Our target is the fungal N-terminal domain-containing protein from Aspergillus.

Target sequence: MSDSTGNMPNYNEILSQISVNLNNALNTFGASSRQYQTVLEILKDCLRRIDRDQDHKPQALDADTLSLAMGFLEIGNTASA

Starting minibinder: SPSSITEAIALLIDLLKLFDYVEEKLEAKKDGDPPPPVDIDEIDEKADELIQRVPRIFESVDDEIIILIILNKLSSLLEAVGKLKNA

Predicted complex (target, then binder):
Amino acid sequence: MSDSTGNMPNYNEILSQISVNLNNALNTFGASSRQYQTVLEILKDCLRRIDRDQDHKPQALDADTLSLAMGFLEIGNTASA
Amino acid sequence: SPSSITEAIALLIDLLKLFDYVEEKLEAKKDGDPPPPVDIDEIDEKADELIQRVPRIFESVDDEIIILIILNKLSSLLEAVGKLKNA
Repeated sequence: MSDSTGNMPNYNEILSQISVNLNNALNTFGASSRQYQTVLEILKDCLRRIDRDQDHKPQALDADTLSLAMGFLEIGNTASA
Repeated sequence: SPSSITEAIALLIDLLKLFDYVEEKLEAKKDGDPPPPVDIDEIDEKADELIQRVPRIFESVDDEIIILIILNKLSSLLEAVGKLKNA
């Protein structure tokens, strides 16, 4: 398991864990459920924090991890539109 | 802040309690006895209540380890609830 240096924030791990939660919420409650939408709010908060931090401390995000998270965001936005 | 950490610990305890309850119900089904009465709507409501507490914790707690532990236990709970609803 390759990892970045040990002092960086764990945004890749946090995004990965949020994505697991979104997948479980999708399967358990459905994309339109309040439960899925609340976990999606957690994802949105995480993305806003990453965007803010990238302005000051740019870090490499794993492209596959980010792409997966963005997929759950799209599912949620479509279900609530 | 100390109050945000206290809230995070309280949430983690409540996640573990609900998880244990759901797992107990799943194990009872596997034993082949008549299934115990399980109020799925009550479990959904309790899970929803816990989920609603997560965004504030995520916003107010800077400790990444605490956040990851909560997210891990939440994912375990959501998976277990899904199994129970599909059983």

The structures we discuss are all computed, and each effect on binding is a judgment drawn from a predicted interface, not a measurement.

We begin with Ser75→Ala, in the binder's third helix, which is predicted to make a stronger binder than the starting design. Serine's backbone hydrogen-bonds to the target's Asn21 and Asn24, and alanine keeps those bonds, although binder Leu78 loses touch with target Phe29. The hydroxyl seems dispensable, and alanine's preference for helices may help. This variant becomes the parent sequence, against which we compare the next trial.

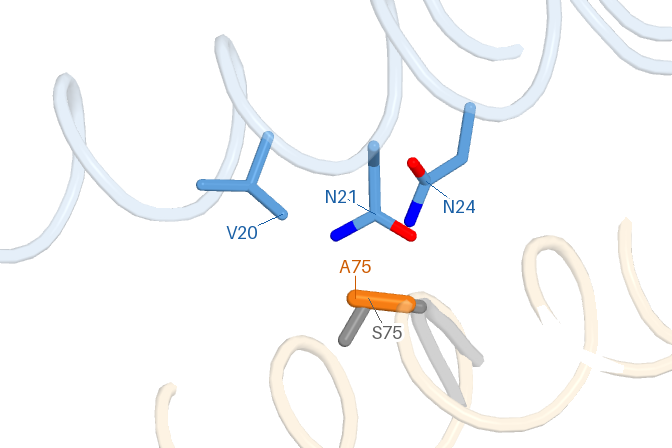
Ser75→Ala beside target Val20, Asn21 and Asn24, with the old side chain gray, the new one orange and target residues blue. Dashes in these pictures mark polar contacts in a single prediction; the text counts only contacts that most of the models share.

When Glu64→Lys + Leu68→Glu is introduced in the same helix, the predicted complex is far weaker, and the binder cannot be placed reliably. In the parent sequence, Glu64 lies against target Pro9 and hydrogen-bonds to the backbone of Asn10, while Leu68 covers target Glu13, Ile14 and Gln17. Reversing one charge and putting another near Glu13 could each do harm, so we keep the parent.

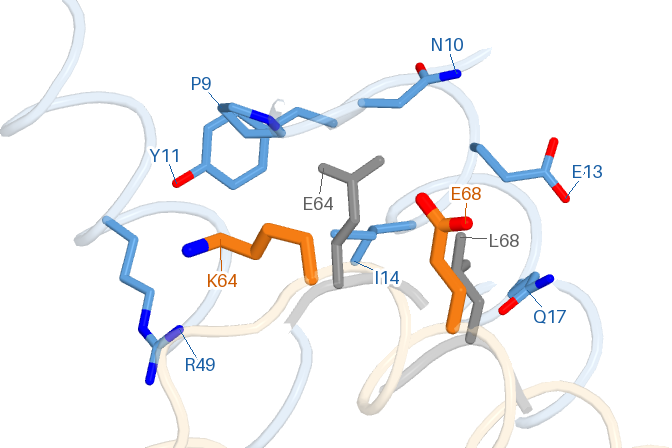
Glu64→Lys + Leu68→Glu, with target Pro9, Asn10, Glu13, Ile14 and Gln17.

The Leu78→Asn + Lys85→Glu variant is expected to be much less able to bind, and it yields no trustworthy arrangement of the complex. Further along the third helix, Leu78 ordinarily rests on target Asn24 and Ala25, and Lys85 hydrogen-bonds to the backbone of target Thr28. Asparagine offers less nonpolar surface, and glutamate cannot donate a hydrogen bond as lysine does. Either might explain the result, and neither is kept.

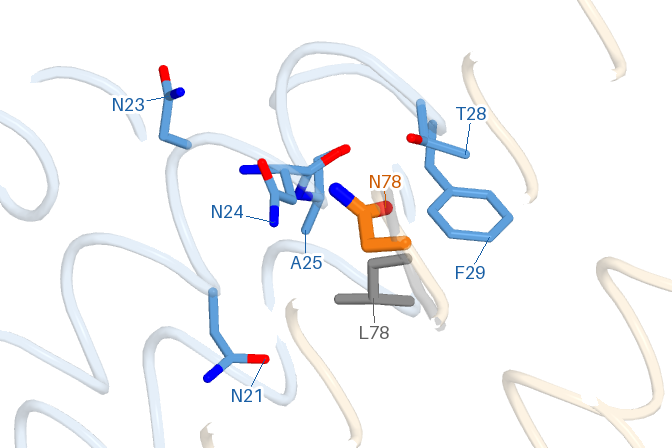
Leu78→Asn laid onto the earlier design's pose, near target Asn24, Ala25, Thr28 and Phe29.

As a variant of the parent sequence, Ala75→Met is a far weaker binder in the prediction, with no dependable docking position. Remember that the binder's backbone here comes close enough to hydrogen-bond with target Asn21 and Asn24. A long side chain probably has too little room where the helices approach so closely. Alanine stays.

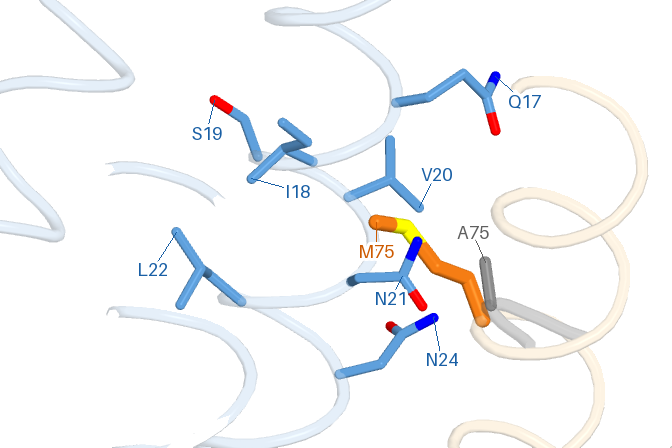
Ala75→Met laid onto the earlier design's pose, near target Gln17, Val20, Asn21 and Asn24.

With Arg56→Pro + Leu78→Ile, the modelled complex is tighter. Position 56, in the second helix, makes no lasting contact with the target as either residue. Ile78 retains leucine's contacts with target Asn24 and Ala25 and its backbone bond to Thr28, and now also nestles against Thr28 and Phe29. Binder Phe58, meanwhile, loses some contact with target Arg49. The branched isoleucine may fit better, but proline could be reshaping its helix, so we cannot divide the credit. Both join the parent sequence.

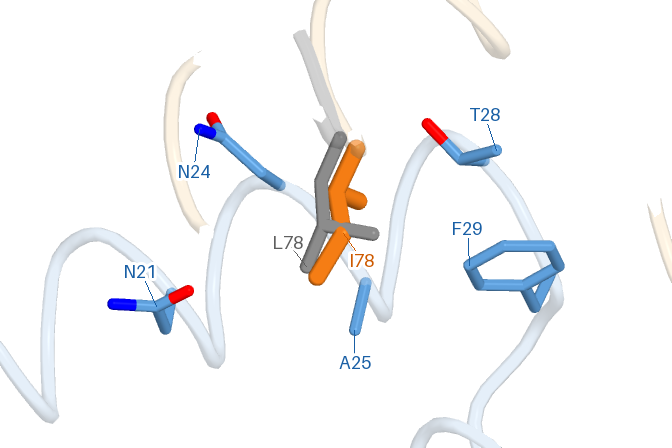
Leu78→Ile, with target Asn24, Ala25, Thr28 and Phe29.

Glu64→Ile + Leu74→Gln is predicted to leave the binder far less able to hold the target. Ile64 touches target Pro9 and Ile14 but gives up the hydrogen bond to Asn10. In the third helix, Leu74 lies against target Asn21, and glutamine hydrogen-bonds to it instead. Nearby, binder Leu71 loses target Ile18, and Ala75 loses its bond to Asn21. The new contacts apparently do not repay those losses, and the pair is dropped.

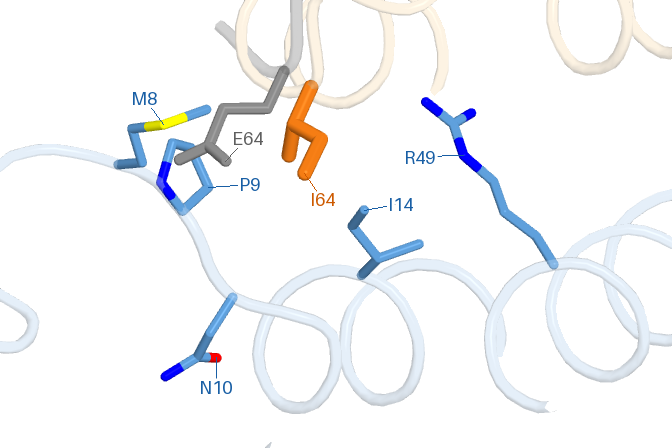
Glu64→Ile, with target Met8, Pro9, Asn10 and Ile14.

On its own, Leu68→Ser makes a much weaker predicted binder. Leucine spreads across target Glu13, Ile14 and Gln17, whereas serine only hydrogen-bonds to Gln17. Together with the earlier glutamate variant, this suggests that the position needs nonpolar bulk to cover Ile14 and the carbon portions of its polar neighbours. We retain leucine.

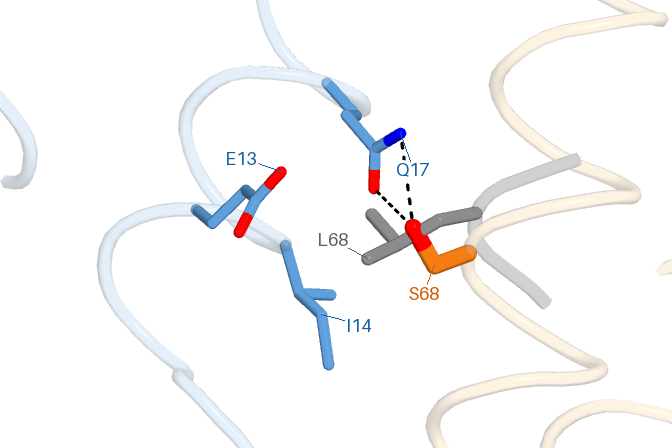
Leu68→Ser, with target Glu13, Ile14 and Gln17.

When Leu74→Glu is introduced, the computed complex is far weaker. Like glutamine, glutamate trades leucine's close fit against target Asn21 for a hydrogen bond. Notice how far the effect spreads: binder Phe58 and Leu71 both lose target Ile18, and Leu68 loses target Gln17. Leucine probably helps seat the surrounding side chains, and burying a charge here would be costly. The parent sequence stands.

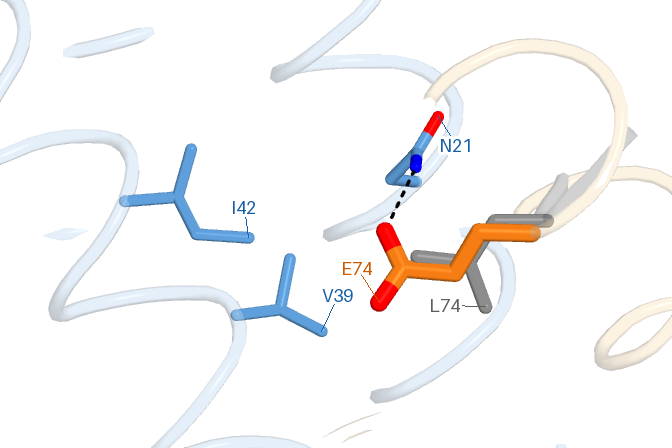
Leu74→Glu, with target Asn21, Val39 and Ile42.

The Asp62→Asn variant is expected to be about as able to bind as the parent. In the loop between the second and third helices, aspartate forms a salt bridge with target Arg49. Neutral asparagine gives that up, and its backbone pairs with the backbone of target Met1. The salt bridge may be worth little, or the new bond may offset it. We keep aspartate.

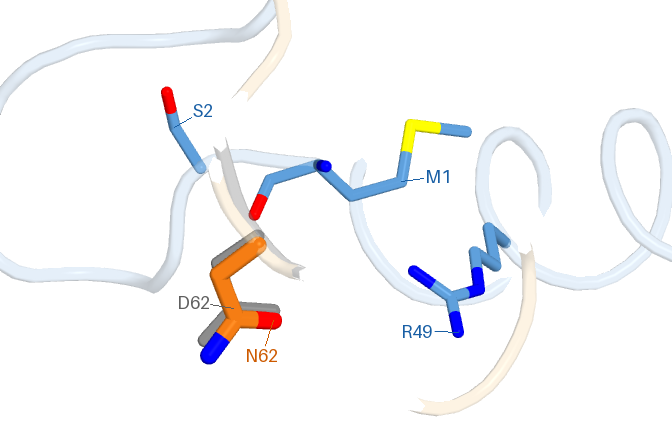
Asp62→Asn, with target Met1, Ser2 and Arg49.

Pro55→Leu gives a binder predicted to be roughly as effective as the parent sequence. From the second helix, proline meets target Thr38 and Ile42, while leucine meets Glu41 and Ile42. Either can apparently supply a nonpolar surface for Ile42, and proline stays.

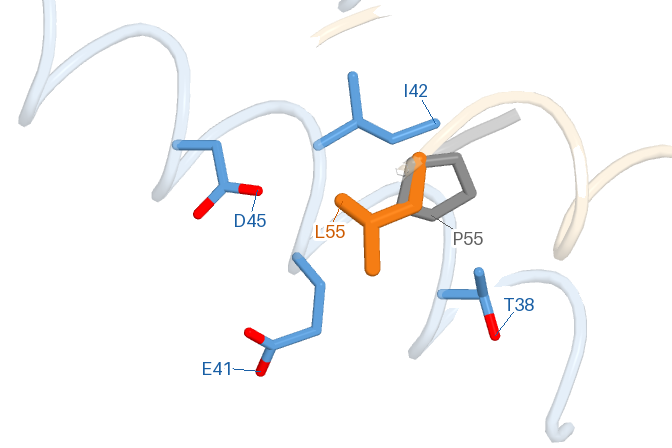
Pro55→Leu, with target Thr38, Glu41, Ile42 and Asp45.

With Gly82→Ser + Lys85→Ile, near the end of the third helix, the modelled complex is much weaker. Serine makes fuller contact with target Thr28 than glycine does, but isoleucine merely grazes it, without lysine's hydrogen bond. Binder Ile78 also loses target Ala25 and its own bond to Thr28. Added bulk at 82 may push the helix away, or the missing donor at 85 may release it. We discard both.

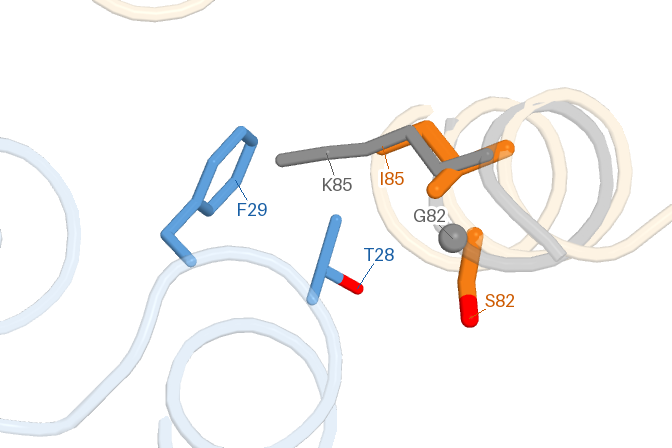
Gly82→Ser + Lys85→Ile, with target Thr28 and Phe29.

Asp48→Leu + Glu59→Arg, both in the second helix, is predicted to leave the binder better able to bind. Leucine surrenders aspartate's salt bridge with target Arg34 but lies along Arg34 and Gln35. Glu59 only brushes target Arg49, whereas arginine forms salt bridges with the target's acidic Glu41 and Asp45. Elsewhere, binder Ile51 gains target Val39, and Phe58 loses target Ile18. Matching that acidic patch is an appealing explanation, though no trial isolates it. Both substitutions enter the parent sequence.

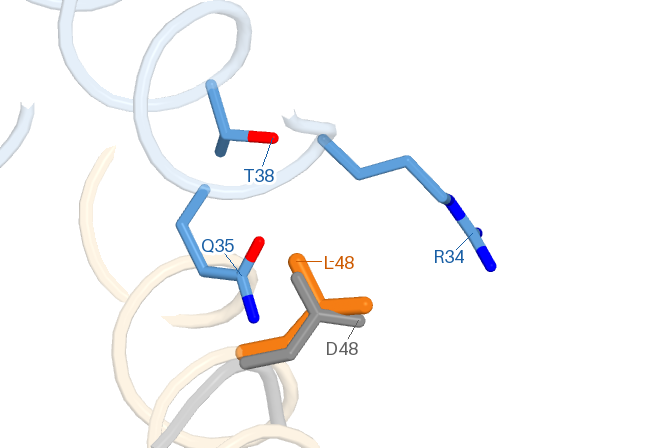
Asp48→Leu, with target Arg34, Gln35 and Thr38.

As a variant of this parent, Glu64→Tyr + Leu71→Ala is computed to be a far weaker binder. Tyrosine touches target Pro9 and Ile14 but lacks the bond to Asn10. In the middle of the third helix, Ala71 keeps leucine's contacts with target Gln17 and Asn21 but falls short of Ile18, plausibly leaving a cavity. Binder Ile51 and Leu68 also lose contacts. We cannot separate the two substitutions, and neither goes forward.

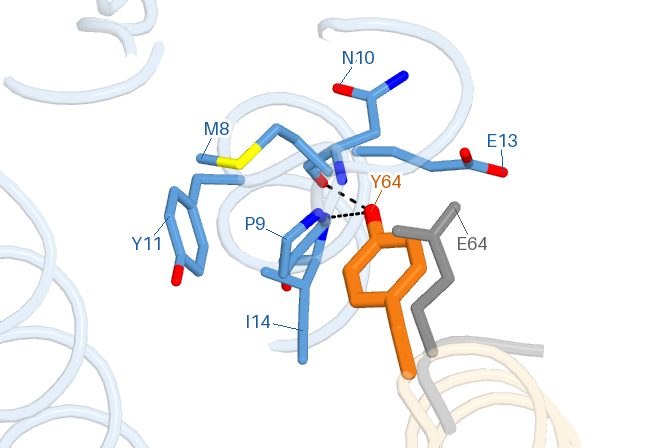
Glu64→Tyr, with target Pro9, Asn10, Glu13 and Ile14.

When Phe58→Tyr + Lys85→His is introduced, the predicted complex is little different. Phe58, in the second helix, touches target Ile14, Ile42, Asp45 and Cys46. Tyrosine trades the isoleucines for closer contact with Arg49, perhaps because its hydroxyl prefers polar surroundings. Histidine preserves the bond to target Thr28 and leans on Thr28 and Phe29, while binder Ile78 loses some contact with Thr28. Gains and losses may cancel, and the parent sequence is unchanged.

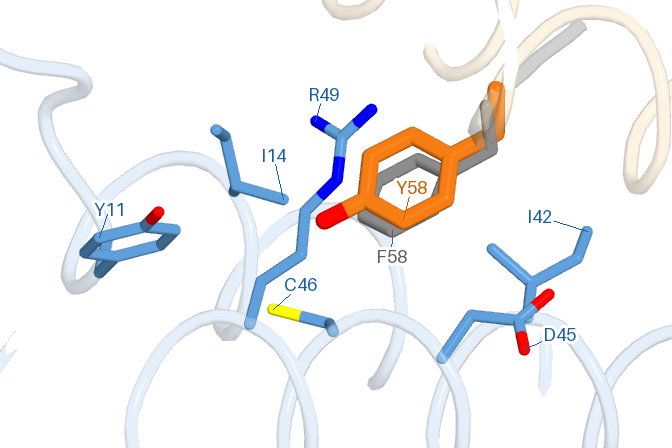
Phe58→Tyr, with target Ile14, Ile42, Asp45, Cys46 and Arg49.

The Leu74→Tyr + Ala75→Tyr variant is expected to be far less able to bind. Tyr74 only skims target Asn21, Phe29 and Gln35, while Tyr75 keeps the backbone bonds and spreads over target Val20, Asn21 and Asn24. Other contacts shuffle, with binder Phe58 losing target Ile42 and Leu71 losing target Ile18. Two large rings probably disturb the close approach of the helices, and we keep neither.

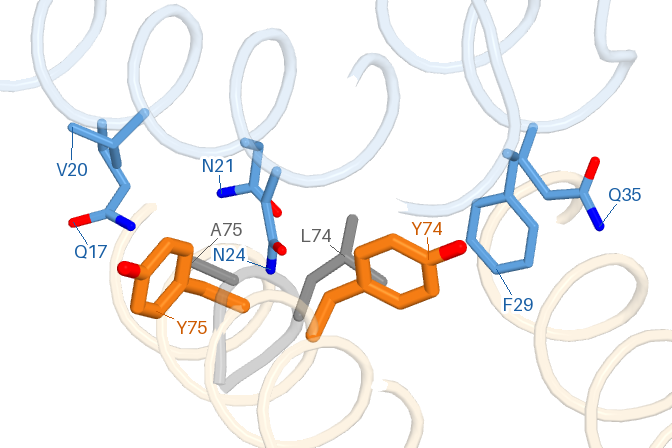
Leu74→Tyr + Ala75→Tyr, with target Val20, Asn21, Asn24, Phe29 and Gln35.

Phe58→Gly + Ala75→Thr makes a weaker predicted binder. Glycine retains the backbone bond to target Arg49 but none of the ring's contacts. Binder Ile57 picks up target Ile14 and Cys46, perhaps partly compensating, while Pro55 loses target Thr38 and Ile42. Threonine adds hydrogen bonds to target Gln17 and Asn21 and touches Val20. The missing ring could explain the decline, as could extra bulk at 75, and the parent remains.

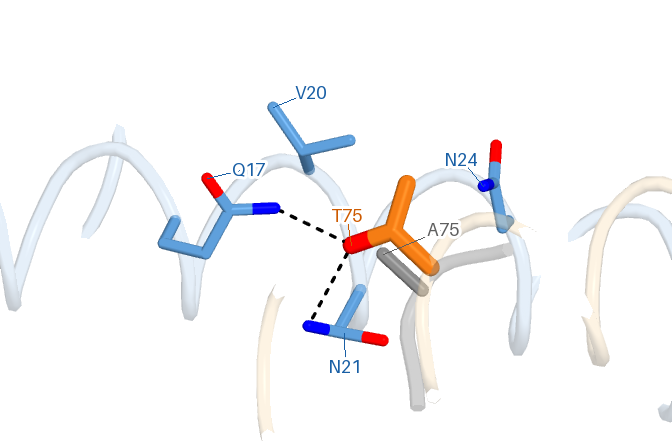
Ala75→Thr, with target Gln17, Val20, Asn21 and Asn24.

With Leu48→Tyr, the modelled complex is about as tight as before. Tyrosine lies along target Arg34 and Gln35 just as leucine does, while binder Glu64 gains contact with target Asn10 and Ile51 loses target Val39. There seems to be room for a ring but no reward for it, so leucine stays.

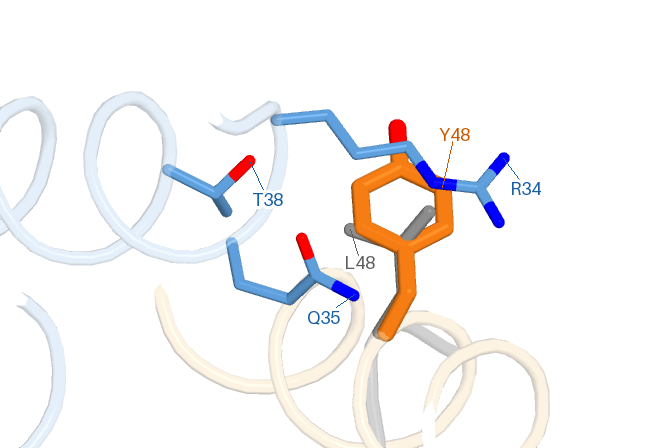
Leu48→Tyr, with target Arg34, Gln35 and Thr38.

The best design overall therefore carries Asp48→Leu + Arg56→Pro + Glu59→Arg + Ser75→Ala + Leu78→Ile. It is predicted to bind far better than the starting design, through a confidently modelled interface.

Final sequence: SPSSITEAIALLIDLLKLFDYVEEKLEAKKDGDPPPPVDIDEIDEKALELIQRVPPIFRSVDDEIIILIILNKLASLIEAVGKLKNA

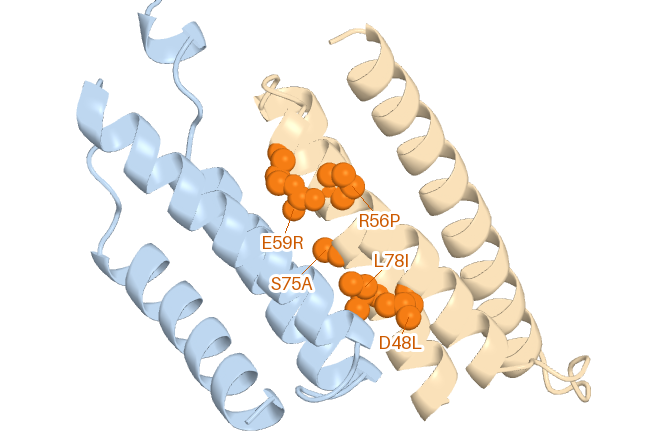
The whole final complex, with the target pale blue, the binder pale orange and side chains that differ from the start as orange spheres.

So what does this target want? Along the binder's third helix, the predictions favor aliphatic side chains, even opposite polar target residues. Leu68 over target Ile14 and Leu74 against target Asn21 have the clearest support, along with a small alanine at 75. Paired substitutions also point to Leu71 reaching target Ile18 and Ile78 near target Ala25 and Phe29. At the ends of this helix, the evidence, again from pairs, favors Glu64 for its bond to the target's Asn10 backbone, glycine at 82, and a donor such as lysine or histidine at 85 for target Thr28.

On the second helix, the predictions favor nonpolar residues at 51, 54 and 55 over target Thr38, Val39 and Ile42, although only 55 is varied. They also support an aromatic ring at 58 near target Cys46, and arginine at 59 facing target Glu41 and Asp45, alongside leucine or tyrosine at 48. What they advise against is bulk at 75, shrinking the side chains that cover the target's isoleucines, and trading a well-seated leucine for a polar residue just to gain a hydrogen bond.